# A minibinder against a Pontibacillus tetratricopeptide repeat protein

Target, a tetratricopeptide repeat protein from Pontibacillus (possibly a single domain): MKQEMDQLHSSEDFHKKMAVDLFNYVWTFLDLEDRTSVQEQTMIHAAHASRYHWEQVGSPINKVRGDWQLARVYSVSGRSEPAIYHARVCLDLCLDEEIGDFDLAFAYEAMARAYKLAGQTEKKEEYKELALKACEEIKNEPDRRIVMEDLASL

Starting binder, 68 residues: QGNYVLGMPLEEAKRKVARILARAEREGLDVFELSDEDKLLIKRLYYFIKAVDPDLTFSEFLEMMRRL

Computed backbone of the complex, before any changes:
């Protein structure tokens, strides 16, 4: 009994640890100005692995952030179709779970960034406007400003 | 081993952010007036901690760092 419970607890801790560690590992690649083909491949694998581990143990907000990161990863890799796909998954989960403020604003940002990559300027501007509107619902000024700063790059 | 922020050990990143924020307070600068390098470290550390604590707001994070 105790050994089985410890093993079960260990498995959940393993998934959470991997999900967090891989998510943070992806950022080291996202921050590079230039990526080699091997670095790009590693970044994509790590982002999907992180998202897989969140599927096992994560809350809806964890899954939202995992799909957001996948959209960003594919956007910086120049792959608009999967960037749009994962941005859409991210946004739909926010809407279905009524996750707002910070995460909703970034879900709209992910859509805008993906459509910018695809050269669809009208859709890009539409989603940027929705992202800014979601930011207006953030009451605390520093919390709103950190999101607004990221949107300015669109 | 897996606790790095922009290539820096996590505890080192926390100490550096605390020093940056203390300096900003003395100079009357808010966090958004800091250099691009300092803002990036602050943002990445926030996102690192937020990955474990998803409800952490940026304001709460800044308060935590100022107490270090």
């Amino acid at each position: 009994m105790k050994q089985e419970m410890d093993q079960l607890h260990s498995s959940e801790d393993f998934h959470k640890k991997m999900a967090v560690d891989l998510f943070n590992y992806v950022w080291t690649f996202l921050d590079l100005e230039d990526r080699t083909s091997v670095q790009e491949q590693t970044m994509i694998h790590a982002a999907h692995a992180s998202r897989y581990h969140w599927e096992q143990v994560g809350s809806p907000i964890n899954k939202v952030r995992g799909d957001w990161q996948l959209a960003r990863v594919y956007s910086v890799s120049g792959r608009s179709e999967p960037a749009i796909y994962h941005a859409r998954v991210c946004l739909d989960l926010c809407l279905d779970e009524e996750i707002g403020d910070f995460d909703l604003a970034f879900a709209y940002e992910a859509m805008a960034r993906a459509y910018k990559l695809a050269g669809q300027t009208e859709k890009k501007e539409e989603y940027k406007e929705l992202a800014l509107k979601a930011c207006e619902e953030i009451k605390n000024e520093p919390d709103r400003r950190i999101v607004m700063e990221d949107l300015a790059s669109l | 081993q897996g606790n790095y922020v922009l290539g820096m050990p996590l505890e080192e990143a926390k100490r550096k952010v605390a020093r940056i924020l203390a300096r900003a307070e003395r100079e009357g600068l808010d966090v958004f007036e800091l250099s691009d390098e300092d803002k990036l470290l602050i943002k990445r550390l926030y996102y690192f901690i937020k990955a474990v604590d998803p409800d952490l707001t940026f304001s709460e994070f800044l308060e935590m760092m100022r107490r270090l």

The site was mostly helical. Binder helix 2 lay across target Val20, Asn24, Trp27, Phe102 and Ile146, while binder Phe32 and Phe58 met a patch around target Pro142 and Ile146. Salt bridges reached target Asp31, Arg145, Glu149 and Asp150, and binder Ser59 made hydrogen bonds with target Asn140 and Asp143.

All structures and outcomes here were computed predictions of the interface, and none was measured. Each round altered the best design so far, called the parent sequence, and was compared with it.

## The patch around target Pro142 and Ile146

Round 1 changed binder phenylalanine 58 to isoleucine, which on this prediction would make binding far weaker. From helix 3, Phe58 had rested against target Pro142, Asp143 and Ile146, with a backbone hydrogen bond to Asp143. The variant could not be placed reliably, suggesting that a branched aliphatic side chain was a poor substitute for the flat ring.

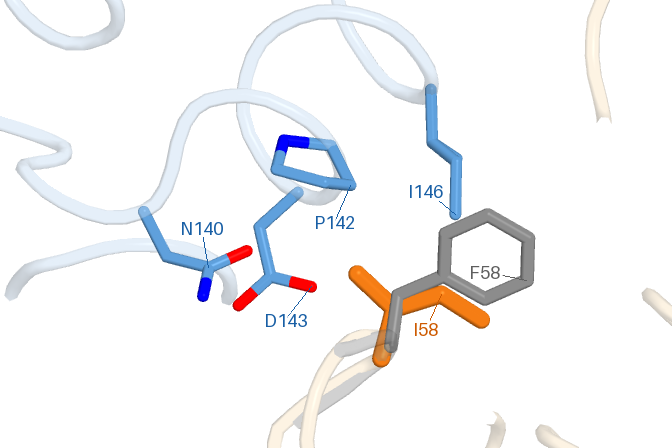
Binder phenylalanine 58 to isoleucine, with the old side chain gray, the new one orange, and target Asn140, Pro142, Asp143 and Ile146 blue. In every panel, a dashed line is a polar contact in that particular model; the text follows the consensus of the predictions, so the two can differ.

Round 2 combined binder phenylalanine 32 to glutamate, arginine 44 to methionine and valine 52 to lysine. In the model, this variant seemed to bind far less strongly than the parent sequence. Phe32 had covered target Pro142, Arg145 and Ile146, Arg44 had paired with target Asp31, and Val52 had touched target Val20. No dependable complex emerged. Charging the hydrophobic positions or removing the salt bridge could each have contributed.

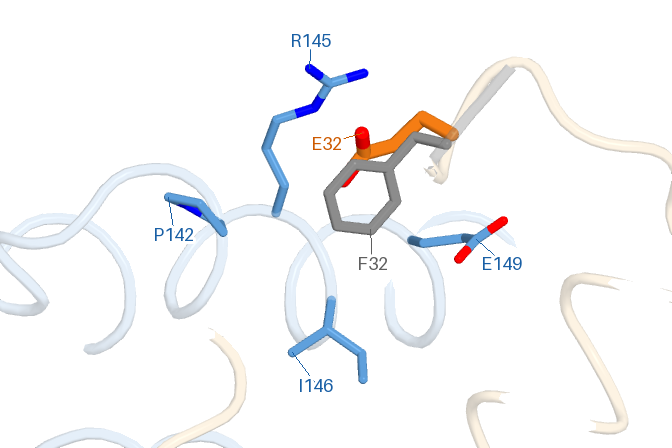
Binder phenylalanine 32 to glutamate, overlaid on the parent's pose, with target Pro142, Arg145, Ile146 and Glu149.

In round 3, with binder phenylalanine 58 to tryptophan, predicted binding suffered badly. The position stayed aromatic, yet the binder's placement became uncertain. The double ring may have been too large for the space beside target Pro142 and Ile146.

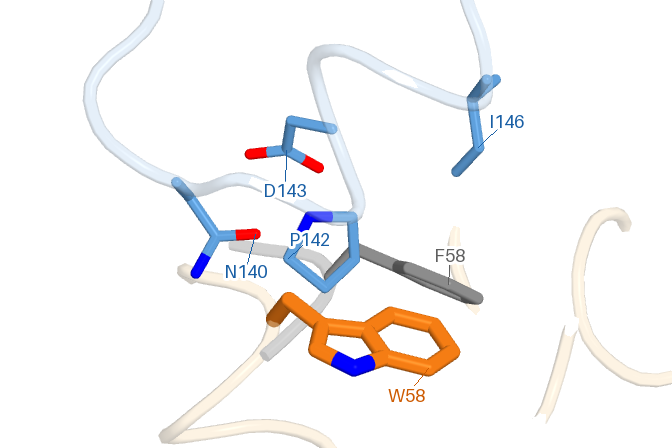
Binder phenylalanine 58 to tryptophan, with target Asn140, Pro142, Asp143 and Ile146.

With binder phenylalanine 32 to tyrosine, lysine 39 to glutamate and alanine 51 to methionine in place for round 4, the target was predicted to be engaged far worse than by the parent sequence. Lys39 had formed a salt bridge with target Glu149, so glutamate might have been repelled. The other changes added bulk, and without a trustworthy pose the causes could not be separated.

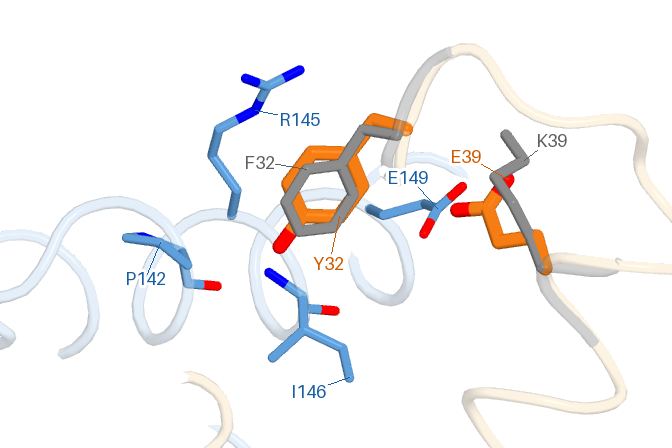
Binder phenylalanine 32 to tyrosine and lysine 39 to glutamate, overlaid on the parent's pose, with target Pro142, Arg145, Ile146 and Glu149.

In round 5, binder phenylalanine 32 to leucine presumably made the design far inferior to the parent sequence in computed binding. No convincing arrangement was found. Leucine kept this loop position hydrophobic but probably lacked the breadth to span target Pro142, Arg145 and Ile146. The starting design remained the parent sequence.

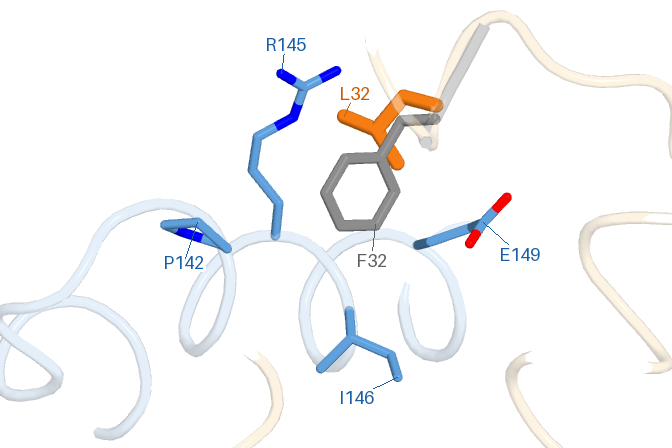
Binder phenylalanine 32 to leucine, overlaid on the parent's pose, with target Pro142, Arg145, Ile146 and Glu149.

## Binder helix 2 and the following loop

Round 6 changed binder alanine 51 to valine, which on this prediction would make binding far stronger. Ala51 had only grazed target Val20, Phe23, Asn24 and Trp54, whereas valine settled against Phe23, probably filling a hydrophobic gap with its extra methyl groups. Binder Ser59 also gained a backbone hydrogen bond to target Asn140. This variant became the parent sequence.

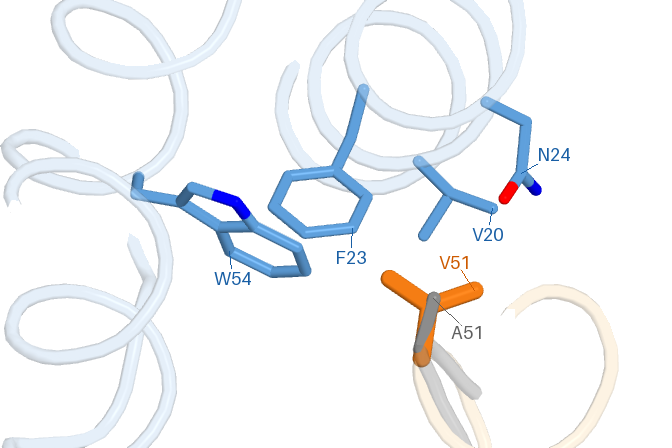
Binder alanine 51 to valine, with target Val20, Phe23, Asn24 and Trp54.

The round 7 variant, binder proline 54 to alanine, seemed in the model to bind less strongly than the parent sequence. This loop position kept its backbone hydrogen bond to target Arg65 but lost contact with Ile61, perhaps because alanine was too small. Binder Tyr47 also shifted from target Trp27 to Phe102, and binder Ser59 lost its backbone bond to target Asn140.

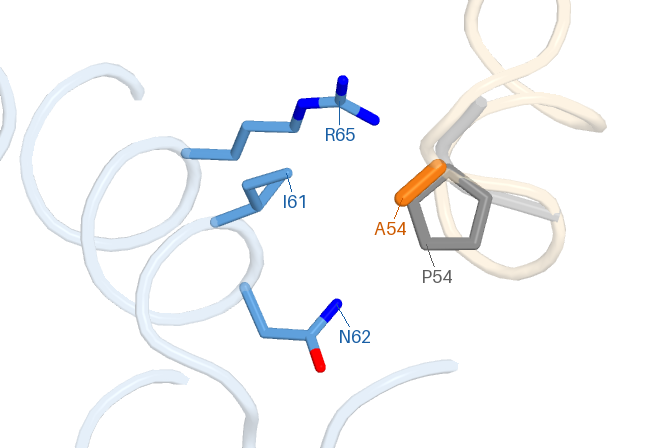
Binder proline 54 to alanine, with target Ile61, Asn62 and Arg65.

In round 8, with binder phenylalanine 48 to tyrosine, predicted binding was essentially unaffected. Either ring lay against target Asn24, and the hydroxyl found no evident partner. The parent sequence kept Phe48.

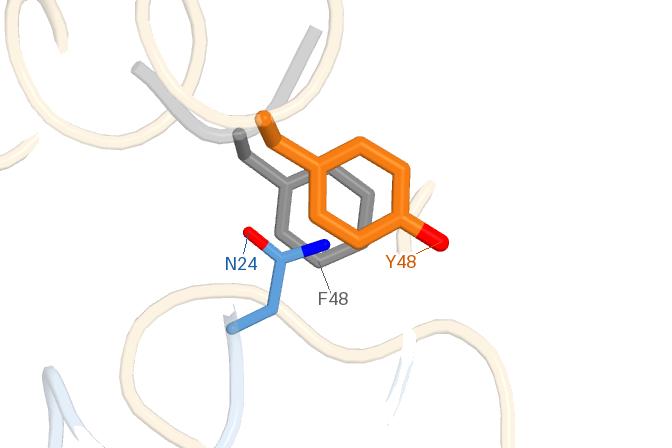
Binder phenylalanine 48 to tyrosine, with target Asn24.

## Around target Arg145, Arg65 and Asn140

With binder aspartate 30 to glutamate, phenylalanine 32 to leucine and arginine 44 to lysine in place for round 9, modelled engagement was far worse than with the parent sequence. Asp30 and Arg44 had formed salt bridges with target Arg145 and Asp31, respectively. Their charges were preserved, but the complex was poorly defined. Leucine 32 might have sufficed to cause this, given round 5, although the other changes were not tested alone.

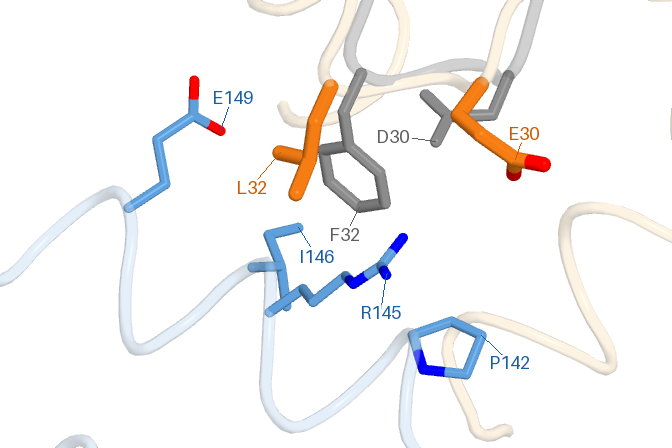
Binder phenylalanine 32 to leucine and aspartate 30 to glutamate, with target Pro142, Arg145, Ile146 and Glu149.

Round 10 brought binder phenylalanine 32 to histidine, lysine 43 to glutamate and threonine 57 to phenylalanine. In predicted binding, these presumably made the design far inferior to the parent sequence. Position 32 became more polar, an acid replaced the salt-bridge partner of target Asp150, and a bulky ring replaced the threonine beside target Asn140. Any of these might explain why no reliable placement emerged.

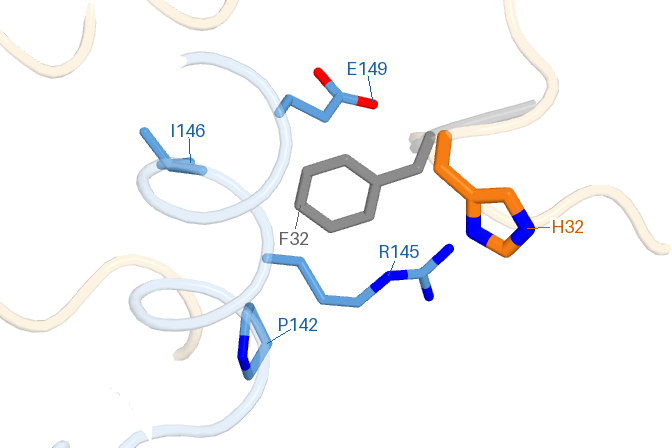
Binder phenylalanine 32 to histidine, overlaid on the parent's pose, with target Pro142, Arg145, Ile146 and Glu149.

Round 11 combined binder phenylalanine 32 to glutamate, arginine 44 to valine and serine 59 to histidine, which on this prediction would make binding far weaker. The changes removed the ring over target Pro142 and Ile146, the arginine against target Trp27 and Asp31, and the serine bonded to target Asn140. The resulting structure was too uncertain to show which loss mattered most.

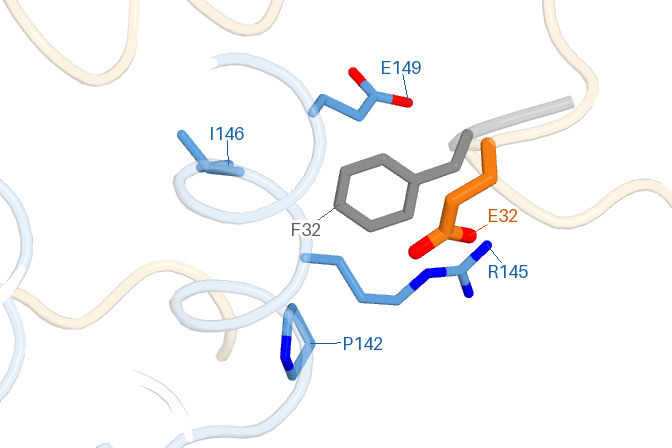
Binder phenylalanine 32 to glutamate, overlaid on the parent's pose, with target Pro142, Arg145, Ile146 and Glu149.

The round 12 variant, binder lysine 50 to glutamate, seemed in the model to bind far less strongly than the parent sequence. Lys50, in helix 2, had lain against target Phe102 and the like-charged Arg65, with a backbone hydrogen bond to the latter. Glutamate traded all of this for a salt bridge to Arg65. Binder Tyr46 lost its hydrogen bond to target Asp143, binder Thr57 left target Asn140, and the backbone bond of binder Ser59 moved from Asn140 to Asp143. Lysine's fit apparently outweighed charge matching.

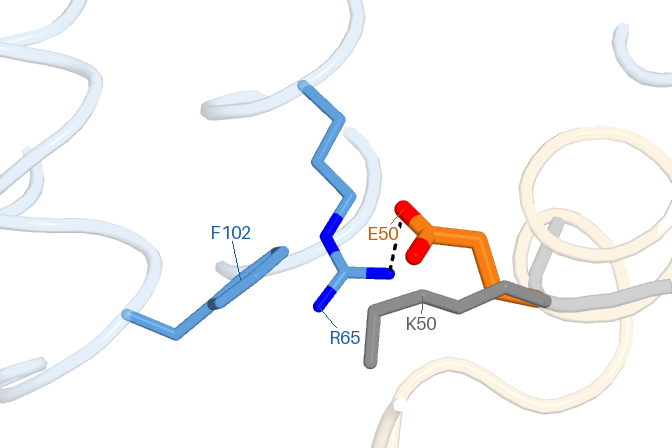
Binder lysine 50 to glutamate, with target Arg65 and Phe102.

In round 13, with binder serine 59 to asparagine, predicted binding suffered greatly. Ser59, in helix 3, had held target Asn140 through side-chain and backbone hydrogen bonds, while asparagine merely brushed target Asn140 and Pro142. Although polar, the longer amide probably could not reproduce serine's geometry.

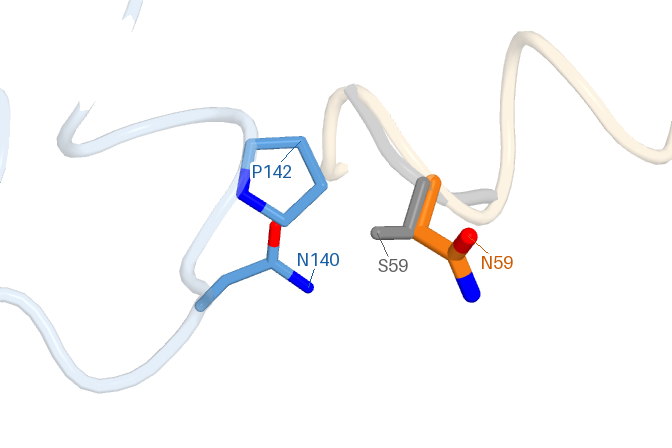
Binder serine 59 to asparagine, with target Asn140 and Pro142.

With binder phenylalanine 32 to leucine in place for round 14, now alongside Val51, modelled engagement was far worse than with the parent sequence. Phenylalanine had reached target Pro142, Arg145, Ile146 and Glu149, but leucine kept only Arg145, supporting the idea that the ring's breadth mattered. Other contacts shifted too: binder Tyr47 left target Trp27 for Phe102 and Asp150, and binder Ser59 lost its backbone bond to target Asn140. Val51 was still the only change carried forward.

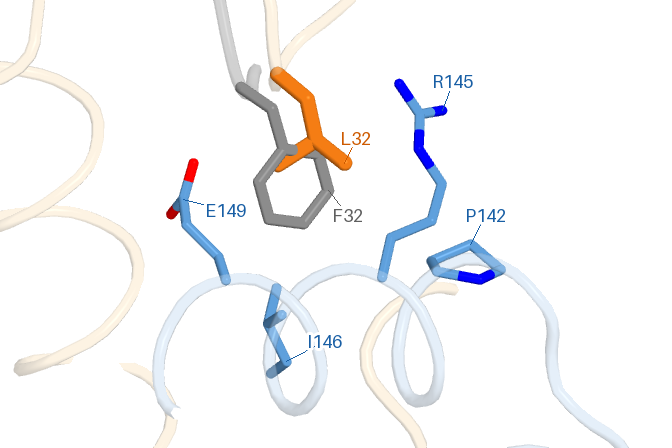
Binder phenylalanine 32 to leucine, with target Pro142, Arg145, Ile146 and Glu149.

## The binder's aromatic positions and N terminus

In round 15, binder phenylalanine 58 to tyrosine presumably made the design superior to the parent sequence in computed binding. Tyrosine stayed against target Pro142 and Ile146 and kept the backbone bond to Asp143, though it sat less closely against that residue. Binder Lys43 gained contact with target Ile146. Unlike isoleucine or tryptophan, tyrosine preserved the ring's shape, which may explain its fit, but no new hydrogen bond accounted for the gain. The change was carried forward.

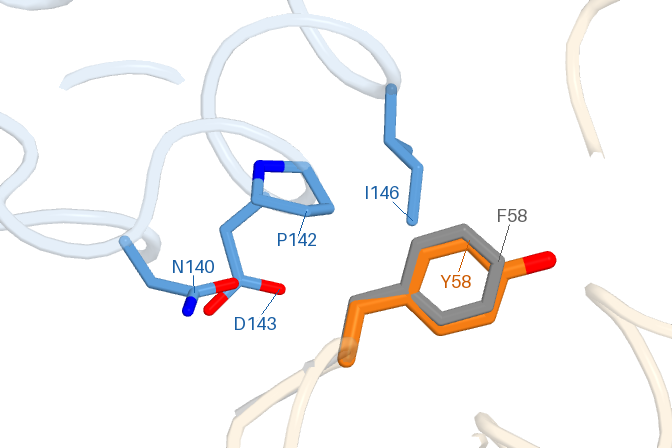
Binder phenylalanine 58 to tyrosine, with target Asn140, Pro142, Asp143 and Ile146.

Round 16 combined binder glutamine 1 to methionine, tyrosine 47 to phenylalanine and proline 54 to threonine, which on this prediction would make binding stronger. Gln1 had lacked a steady partner, whereas methionine lay against target Met18, Asp21, Leu22 and Tyr25. Phe47 kept target Trp27 and added Phe102. Thr54 preserved proline's contacts with target Ile61 and Arg65. Added hydrophobic contact plausibly helped, but no single change could be credited. All three entered the parent sequence.

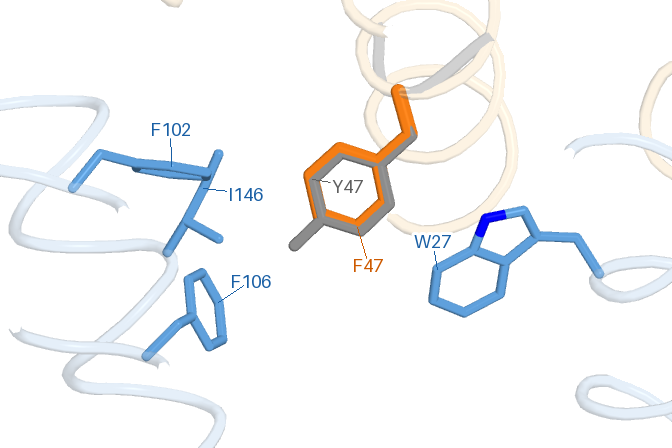
Binder tyrosine 47 to phenylalanine, with target Trp27, Phe102, Phe106 and Ile146.

## Around target Glu149, Asn140 and Asp21

The round 17 variant, binder lysine 39 to tyrosine, seemed in the model to bind less strongly than the parent sequence. The salt bridge from helix 2 to target Glu149 became a hydrogen bond, suggesting that this acid preferred a positive partner to a neutral one.

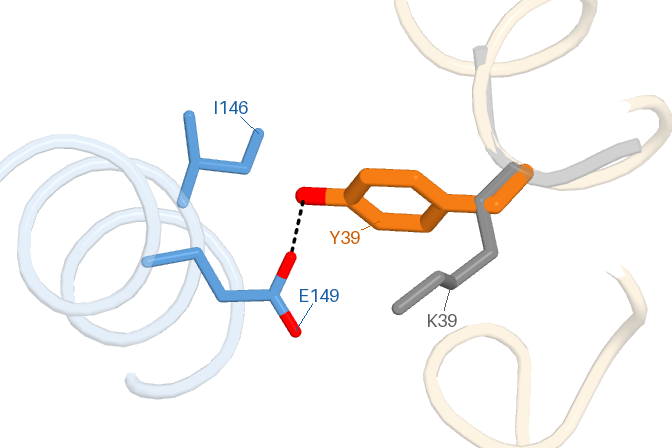
Binder lysine 39 to tyrosine, with target Ile146 and Glu149.

In round 18, with binder serine 59 to leucine, predicted binding suffered severely. Leucine pressed against target Asn140 and Pro142 but gave up serine's hydrogen bonds. Binder Tyr46 and Lys50 lost hydrogen bonds to target Asp143 and Arg65, respectively, and binder Phe47 left target Phe102. The added bulk may have nudged the binder out of position.

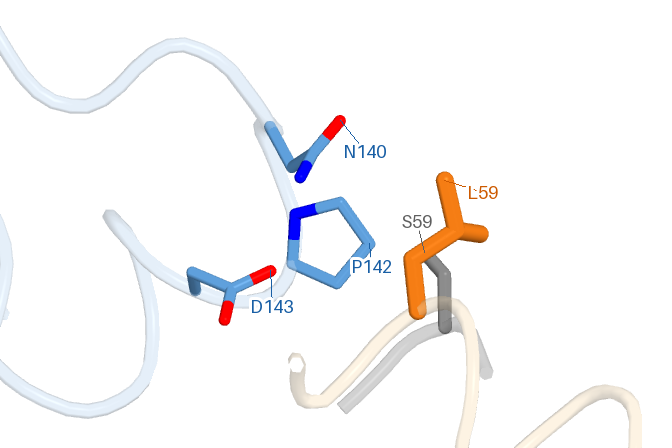
Binder serine 59 to leucine, with target Asn140, Pro142 and Asp143.

With binder asparagine 3 to histidine in place for round 19, the target was predicted to be engaged about as well as by the parent sequence. Both residues only skimmed target Asp21 from the N-terminal loop, and Asn3 was retained.

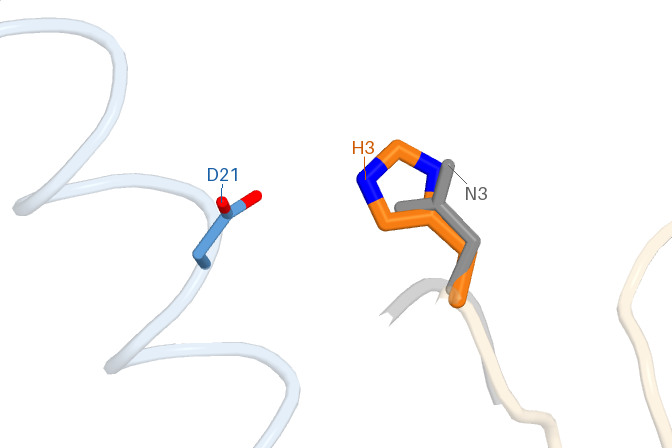
Binder asparagine 3 to histidine, with target Asp21.

## The whole interface

The best design came from round 16. It carried Met1, Phe47, Val51, Thr54 and Tyr58, had a confidently modelled interface, and was predicted to bind far better than the start.

Final binder: MGNYVLGMPLEEAKRKVARILARAEREGLDVFELSDEDKLLIKRLYFFIKVVDTDLTYSEFLEMMRRL

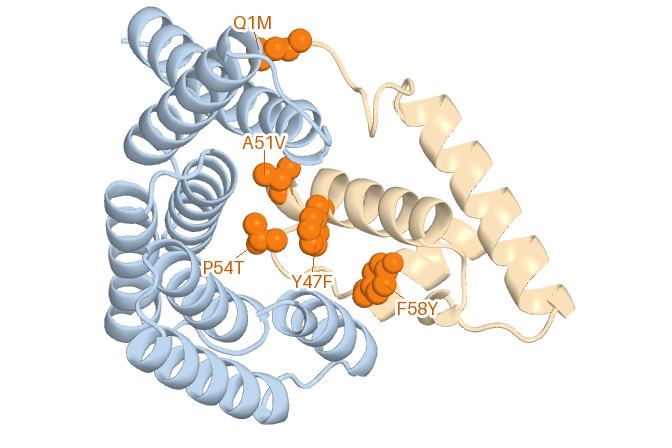
The final complex, with the target pale blue, the binder pale orange, and side chains that differ from the start as orange spheres.

The predictions favored six-membered aromatic rings over target Pro142 and Ile146: phenylalanine at binder position 32, and tyrosine ahead of phenylalanine at 58. They also favored valine at binder position 51 to reach target Phe23, and serine at 59 to hydrogen-bond with target Asn140. Lysine was preferred at binder position 39, opposite target Glu149, and at 50, against target Arg65 and Phe102.

Binder Met1, Phe47 and Thr54 were favored as a group. The salt bridges of binder Asp30, Lys43 and Arg44 remained in the best design, though their individual worth was untested. The predictions argued against leucine at binder position 32, isoleucine or tryptophan at 58, alanine at 54, larger side chains at 59, and giving up the close fit of Lys50 for a salt bridge.